# A nanobody against a carboxypeptidase regulatory-like domain-containing protein, one mutation at a time

The target is a carboxypeptidase regulatory-like domain-containing protein from an Acidobacteriota bacterium, possibly a single domain of it.

Target sequence: MWNRRRLLACLLLGSSSLWAKKKKKKAAKDENLGLLTGTVFQSSGFSLPGAKVTATAEDDPKVKFETISDGRGEFSFRAPAGAEPGSARRYKVRAEAKGFQPGEKSADVYLAQRTNMNLLLSPEKAQ

Starting nanobody (the binder): QVQLVESGGGLVQAGGSLRLSCGASGTISKIYEMGWYRQASGKQRELVASIFLRDIIDYADSVKGRFTISRDNAKNTVYLQMNSLKPEDTAVYYCKADVDIGGRGYDYWGQGTQVTVSS

Folding the sequences together gives this model.
């Protein structure tokens, strides 16, 4: 006996596929991107290469990006911006490096716009 | 706590000049970056110029060659010299200071000063 449960299962599977496509399309629309760039500095004023930099959206901790500062201490993320024109999406940006206390700062990312920020790391106390 | 007081805004003819000032007070030894942002009616607030650790300067492309940021450490004051002003420069200009306390960065903003460039 072929019944309504098999038909519902097919519809649910189709809905799951449609849900995945809607999620992918919504993610692509919600990935209206801004550019988040910056430099990791030491308190001395020199740049800091090799720092781990993590950007996490404050409204959704699953939206996160990670990179390593380059030879100039620079980092870059292409990150989802605010959903409405003129609105920002706020990210907590954290830098970590051996021998330094972690540094963190929030930044606002706008649609099709570069947000530049600098992170300052202070040395850990020597023993 | 940092307090910022802007001055120098006003009405000016296109092609004219203005000089903005931002005096900082409070825990000023913790400031590692100061800058100027602007917001025109109905637009996003945007960076105009910033000065980091006294030597490192960033400008918006739209103002390069016309605007100059500078700092007077003795007065804890940051300046924005605005030359060759255009109607498109009309906005509220905000001073910002970035402060580091225990590895955490904080933003402090002034109240803003209006710059209006007549055509």
């Amino acid at each position: 006996m072929w019944n309504r449960r098999r038909l519902l299962a097919c519809l649910l599977l189709g809905s799951s596929s449609l849900w995945a496509k809607k999620k992918k399309k919504k993610a692509a629309k919600d990935e209206n991107l801004g550019l988040l760039t910056g430099t990791v500095f030491q308190s001395s004023g020199f740049s800091l290469p090799g720092a781990k930099v993590t950007a996490t959206a404050e409204d959704d901790p699953k939206v996160k990006f990670e990179t390593i500062s380059d030879g100039r201490g620079e980092f870059s993320f292409r990150a989802p911006a605010g959903a409405e024109p003129g609105s920002a999406r706020r990210y907590k940006v954290r830098a970590e490096a051996k021998g330094f206390q972690p540094g963190e700062k929030s930044a606002d990312v706008y649609l099709a716009q570069r947000t530049n920020m600098n992170l300052l790391l202070s040395p850990e106390k020597a023993q | 706590q940092v307090q910022l007081v802007e001055s120098g805004g006003g009405l000016v003819q296109a092609g004219g000049s203005l000089r903005l000032s931002c005096g900082a007070s409070g825990t000023i030894s913790k400031i590692y970056e100061m800058g100027w942002y602007r917001q025109a009616s109905g637009k996003q607030r945007e960076l105009v110029a910033s000065i980091f650790l006294r030597d490192i300067i960033d400008y918006a492309d739209s103002v390069k060659g016309r605007f100059t940021i500078s700092r007077d450490n003795a007065k804890n004051t940051v300046y924005l010299q605005m030359n060759s002003l255009k109607p498109e420069d009309t906005a509220v200009y905000y001073c910002k200071a970035d402060v580091d306390i225990g590895g955490r960065g904080y933003d402090y903003w002034g109240q803003g000063t209006q710059v209006t460039v007549s055509s």

Every structure and every effect on binding described here is computed, not measured. Residues are numbered sequentially along each chain, not by an antibody numbering scheme.

## p.Tyr32Trp

The first mutant changes Tyr32, in the binder's CDR1, to tryptophan, and this is predicted to be harmful. In the starting design, Tyr32 lies against the target's Leu120, a greasy strand residue. The model does not place Trp32 reliably, so its own contacts can't be read. Both side chains are aromatic, so aromaticity alone is evidently not enough here; the loss of tyrosine's hydroxyl may matter. The starting design remains the best design so far.

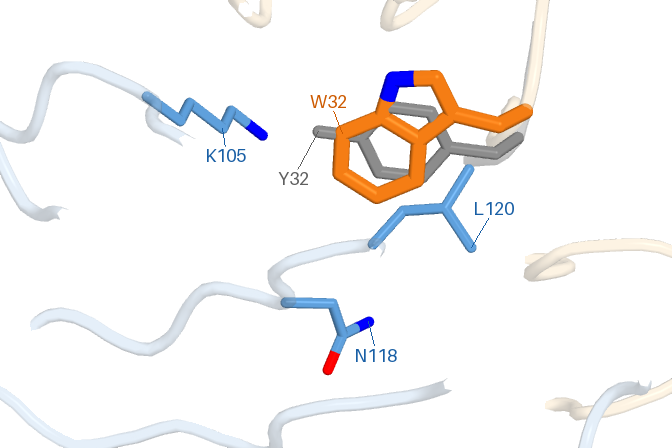
Close-up of p.Tyr32Trp, with the old side chain in gray, the new one in orange and the target's Lys105, Asn118 and Leu120 in blue. In every panel, a dashed line is a polar contact in that particular model; some don't hold up in repeat predictions, and the text doesn't count them.

## p.Tyr32Phe

Here the same CDR1 position becomes phenylalanine, and the mutation is predicted to be very harmful. Phenylalanine is tyrosine without the hydroxyl, so it could in principle still cover the target's Leu120, but the model gives no dependable position for it. The comparison suggests that the polar end of Tyr32 is worth something, although no hydrogen bond from it appears among the predicted contacts. The starting design stays in place.

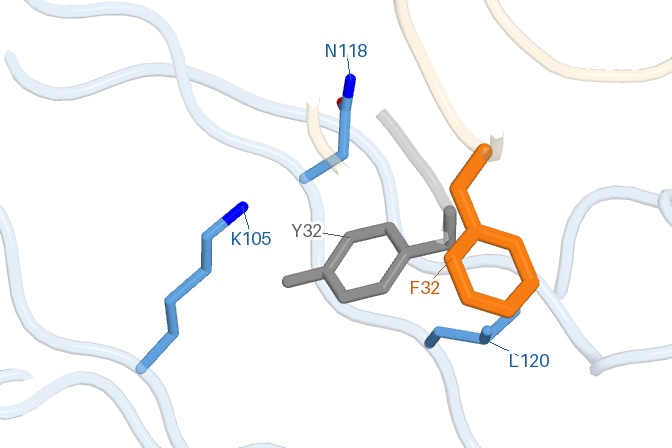
Close-up of p.Tyr32Phe with the target's Lys105, Asn118 and Leu120.

## p.Leu53Met

Leu53 sits in CDR2, and replacing it with methionine is predicted to be harmless: the mutant comes out about level with the best design so far. Leu53 makes only slight contact with the target's Gln42 and Gly45. Met53 is just as loosely engaged, now near the target's Ser43 and Leu120. Swapping one medium-sized hydrophobic side chain for another probably changes little when neither is held firmly. With no gain, the mutation is not carried forward.

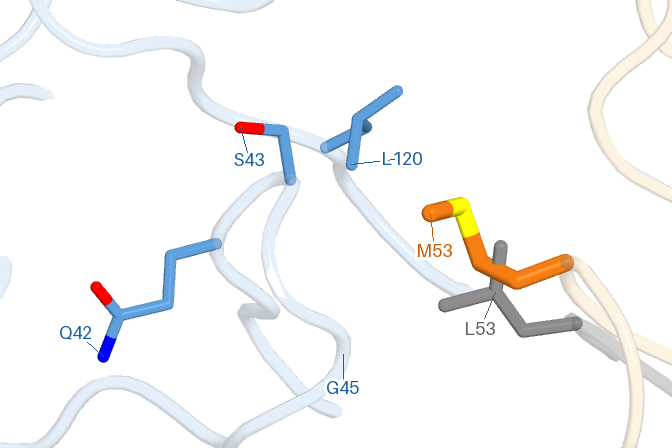
Close-up of p.Leu53Met with the target's Gln42, Ser43, Gly45 and Leu120.

## p.Arg104Ser

Moving to CDR3, this mutant shortens Arg104 to serine, which is predicted to be harmful. Arg104 lies along the target's Glu104 (the shared number is a coincidence) and forms a salt bridge with it. Serine is small and uncharged, so it cannot replace that ionic pair, wherever it ends up; the model is unsure of its placement. Losing the positive charge is the likeliest reason for the drop. Arg104 is kept.

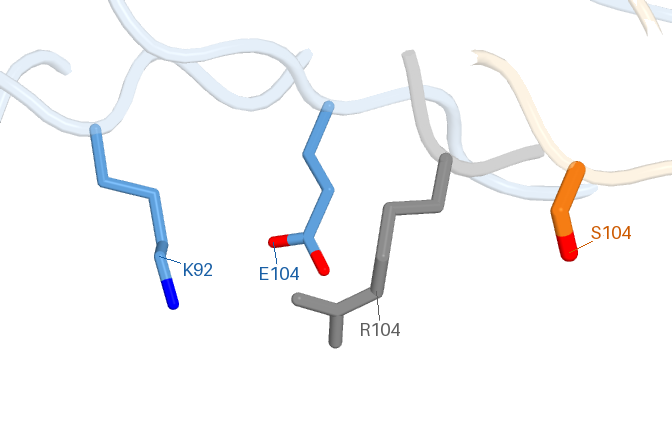
Close-up of p.Arg104Ser, the mutant laid onto the earlier design's pose, with the target's Lys92 and Glu104.

## p.Gly105Ala

Next door in CDR3, Gly105 becomes alanine, and even this small mutation is predicted to be harmful. Gly105 has no side chain to offer; it contributes through its backbone, which hydrogen-bonds to the backbone of the target's Glu104. Alanine adds a single methyl group, and the model no longer gives a clear view of the contact. A plausible reading is that there is little room to spare where the two backbones meet. The glycine stays in the best design so far.

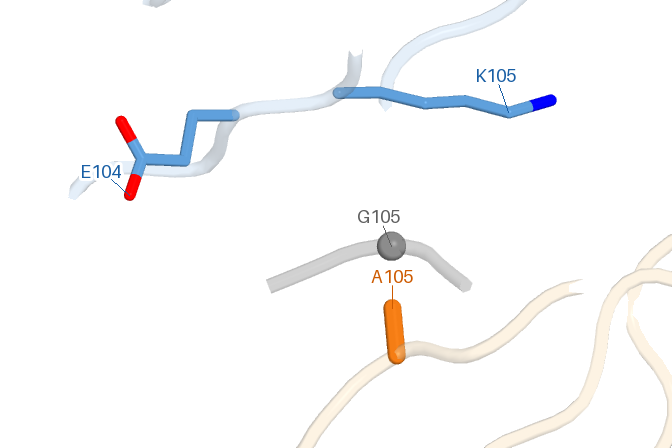
Close-up of p.Gly105Ala, the mutant laid onto the earlier design's pose, with the target's Glu104 and Lys105.

## p.Phe52Trp

Phe52, in CDR2, is mutated to tryptophan, with a predicted effect that is very harmful. The phenylalanine nestles against the target's Phe41 and Asn118. Tryptophan is also aromatic but considerably bulkier, and its position in the model is uncertain. The extra size may be more than this spot accepts. Phe52 is retained.

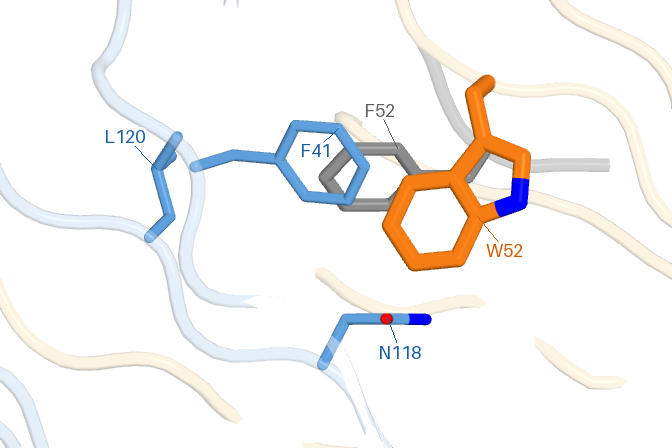
Close-up of p.Phe52Trp with the target's Phe41, Asn118 and Leu120.

## p.Gly102Arg

This mutant puts arginine in place of Gly102 in CDR3 and is predicted to be harmful. Gly102 has no lasting contact with the target, so no direct interaction is lost, and Arg102 gains none that can be trusted. The contacts therefore don't explain the result. One possibility is that a long, charged side chain disturbs a loop that benefits from glycine's flexibility. The best design so far is still the starting one.

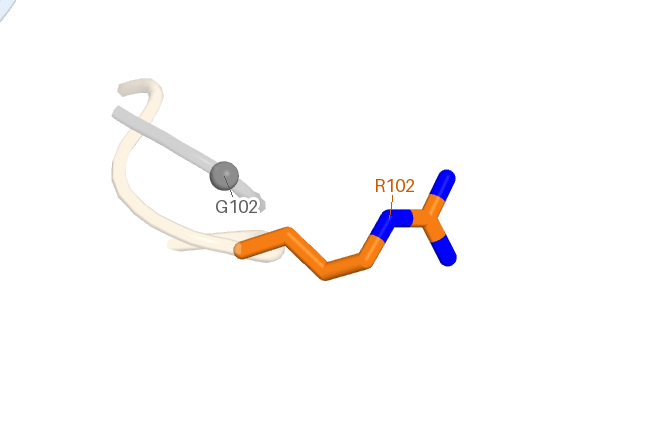
Close-up of p.Gly102Arg, where no target residue is close enough to be drawn.

## p.Gly103Asp

One residue along in CDR3, Gly103 becomes aspartate, and the mutation is predicted to be very harmful. Like Gly105, Gly103 shares a backbone-to-backbone hydrogen bond with the target's Glu104. The mutation adds both bulk and a negative charge beside that acidic residue, and the model can't settle the new side chain. Repulsion between like charges is a reasonable suspect. Gly103 is left as it was.

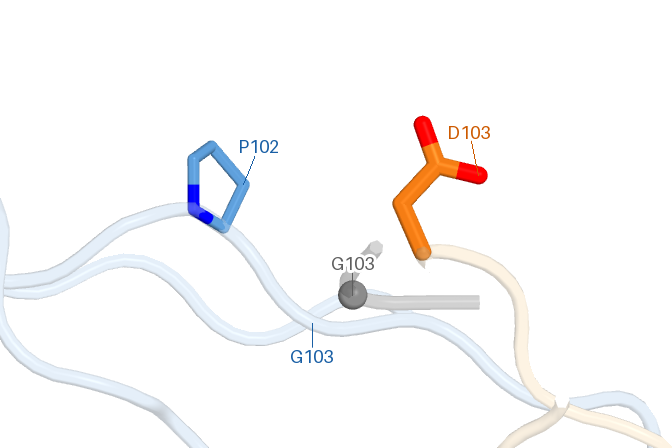
Close-up of p.Gly103Asp, the mutant laid onto the earlier design's pose, with the target's Pro102 and Gly103.

## p.Arg104Tyr

Arg104 is tested again, this time as tyrosine, which is predicted to be harmful. Unlike serine, tyrosine is large enough to cover some surface, but it too lacks the positive charge that pairs with the target's Glu104. Its modelled position is unreliable. Because a small and a large uncharged replacement both lose out, charge looks more important than size at this position. Arginine remains in the best design so far.

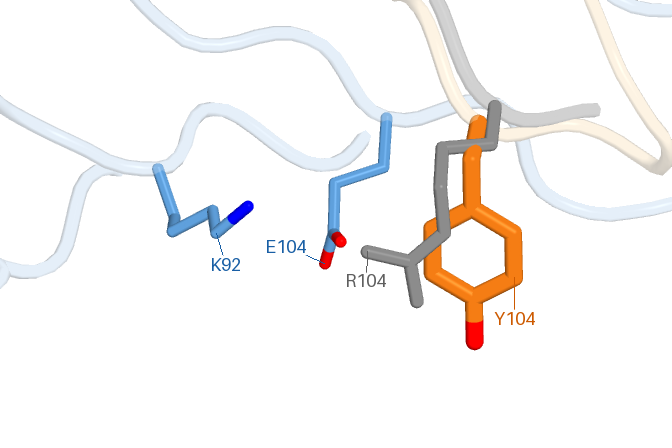
Close-up of p.Arg104Tyr with the target's Lys92 and Glu104.

## p.Phe52Tyr

Back in CDR2, Phe52 becomes tyrosine, which adds only a hydroxyl group, and the mutant is predicted to be harmful. The original ring rests on the target's Phe41 and Asn118; where the tyrosine goes is not clear from the model. The added polar group may be poorly suited to a contact that is partly greasy. The setback is smaller than with tryptophan, but phenylalanine still holds its place.

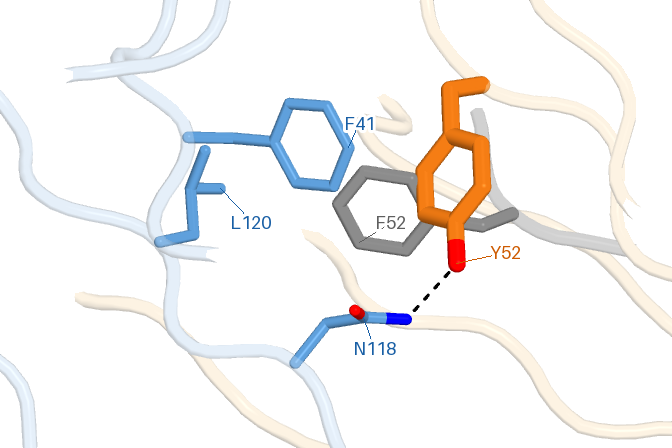
Close-up of p.Phe52Tyr with the target's Phe41, Asn118 and Leu120.

## p.Asp58Ile

Asp58, at the far end of CDR2, is changed to isoleucine, and the mutation is predicted to be very harmful. Asp58 has only marginal contact with the target's Arg114 and Asn116, so the size of the loss is more than the contacts alone would suggest. Isoleucine removes a negative charge near a positively charged arginine and puts a greasy group in polar surroundings, which may account for part of it. The model does not fix Ile58 in place. Asp58 is kept.

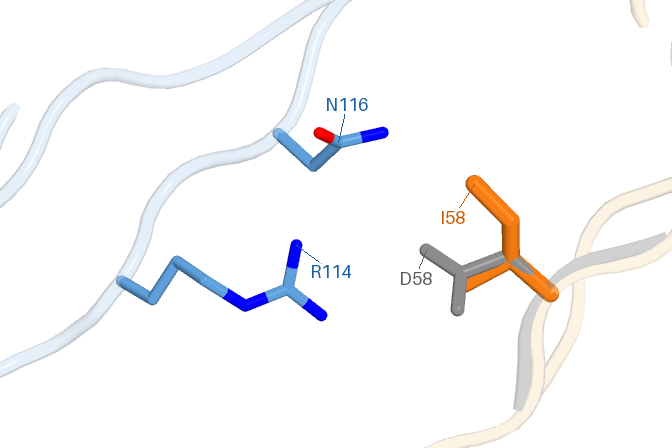
Close-up of p.Asp58Ile, the mutant laid onto the earlier design's pose, with the target's Arg114 and Asn116.

## p.Asp100Phe

In CDR3, Asp100 is replaced by phenylalanine, and this is predicted to be helpful. Asp100 makes no steady contact with the target, whereas Phe100 settles onto the target's Leu119 and Leu120. Exchanging an idle charged side chain for a hydrophobic one that covers leucines is a likely source of the gain. The best design so far now carries Phe100, and later mutants build on it.

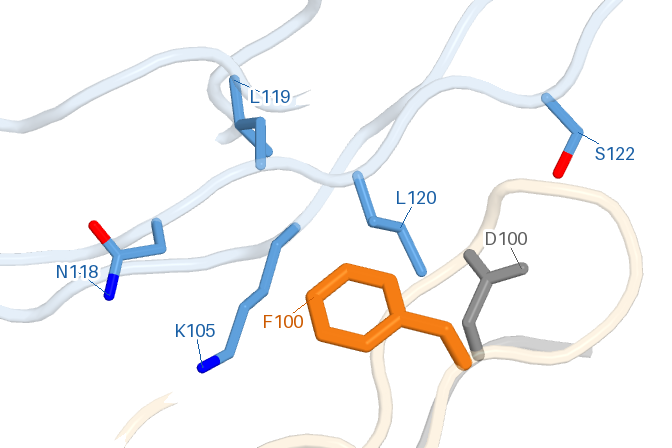
Close-up of p.Asp100Phe with the target's Lys105, Asn118, Leu119, Leu120 and Ser122.

## p.Tyr32Arg

With Phe100 in place, Tyr32 in CDR1 is mutated to arginine, and the change is predicted to be helpful. Both the old and the new side chain lie against the target's Leu120, so the listed contacts don't show where the benefit comes from. Arginine pairs a long aliphatic stretch with a polar, charged end, which may suit a spot that is greasy but not fully buried. The best design so far now has Arg32 and Phe100.

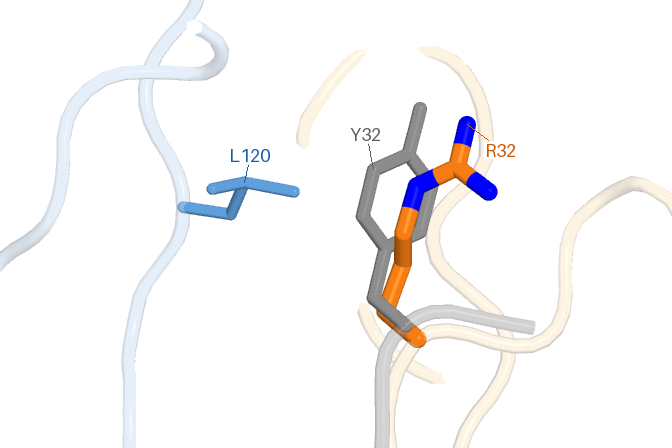
Close-up of p.Tyr32Arg with the target's Leu120.

## p.Arg32Trp

This mutant turns the new Arg32 into tryptophan and is predicted to be harmful. Trp32 still covers the target's Leu120, and Leu53 in CDR2 even picks up a contact with the target's Gly45, yet the design falls behind. The contacts alone don't explain this, but the loss of arginine's charged end is a candidate. Arg32 therefore stays.

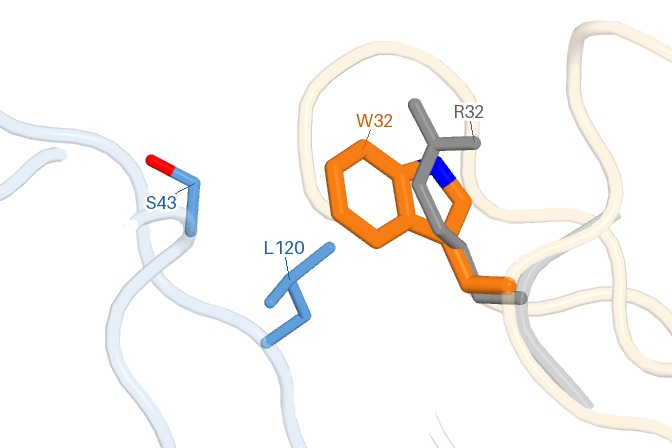
Close-up of p.Arg32Trp with the target's Ser43 and Leu120.

## p.Asp98Gly

Asp98, in CDR3, becomes glycine, and the mutation is predicted to be helpful. That may seem surprising, since Asp98 forms a salt bridge with the target's Lys105 and Gly98 has no steady contact at all. Elsewhere, however, the binder's Glu33 gives up its hydrogen bond to the target's Asn118 and forms a salt bridge with Lys105 instead, while Leu53 gains contact with the target's Gly45. Perhaps Glu33 takes over the charge pairing that Asp98 provided. Gly98 joins Arg32 and Phe100 in the best design so far.

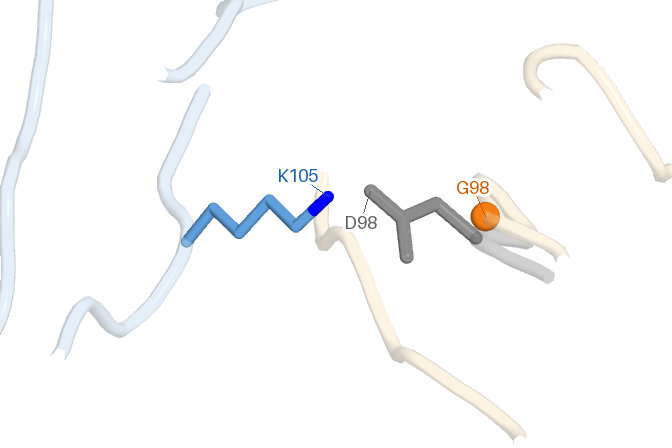
Close-up of p.Asp98Gly with the target's Lys105.

## The final design

The best design overall carries p.Tyr32Arg, p.Asp98Gly and p.Asp100Phe, and is predicted to bind far better than the starting nanobody. Confidence in its modelled interface is moderate.

Final nanobody: QVQLVESGGGLVQAGGSLRLSCGASGTISKIREMGWYRQASGKQRELVASIFLRDIIDYADSVKGRFTISRDNAKNTVYLQMNSLKPEDTAVYYCKAGVFIGGRGYDYWGQGTQVTVSS

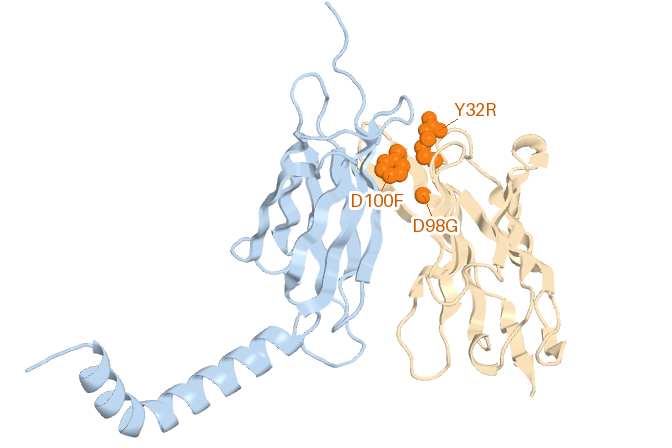
The whole final complex, with the target in pale blue, the binder in pale orange and the side chains that differ from the start as orange spheres.

## What this target wants from a binder

The predictions favor a binder that combines a greasy patch with well-placed charges. Around the target's Phe41 and Leu120, they favor phenylalanine at binder position 52, where both a larger and a more polar aromatic ring do worse, and phenylalanine at position 100, the only replacement tried there. Position 32, also against Leu120, favors arginine over tyrosine, and tyrosine over phenylalanine or tryptophan, so a polar end seems useful, though the reason is uncertain.

At the target's Glu104, the predictions favor a positive charge at binder position 104 and glycine at 103 and 105, where the backbones meet. Added side chains are best avoided there, particularly acidic ones at 103. Glycine is also favored at 102, for reasons the contacts don't reveal.

The target's Lys105 calls for an acidic partner, but not necessarily at position 98: in the final model, Glu33 and Asp107 fill that role. Lys96 sits near Lys105 with the same charge, a possible weakness that remains untested. Asp58, which hydrogen-bonds to the target's Asn116 in the final model, is best not replaced by a greasy residue. Position 53 tolerates either leucine or methionine, at least in the starting design.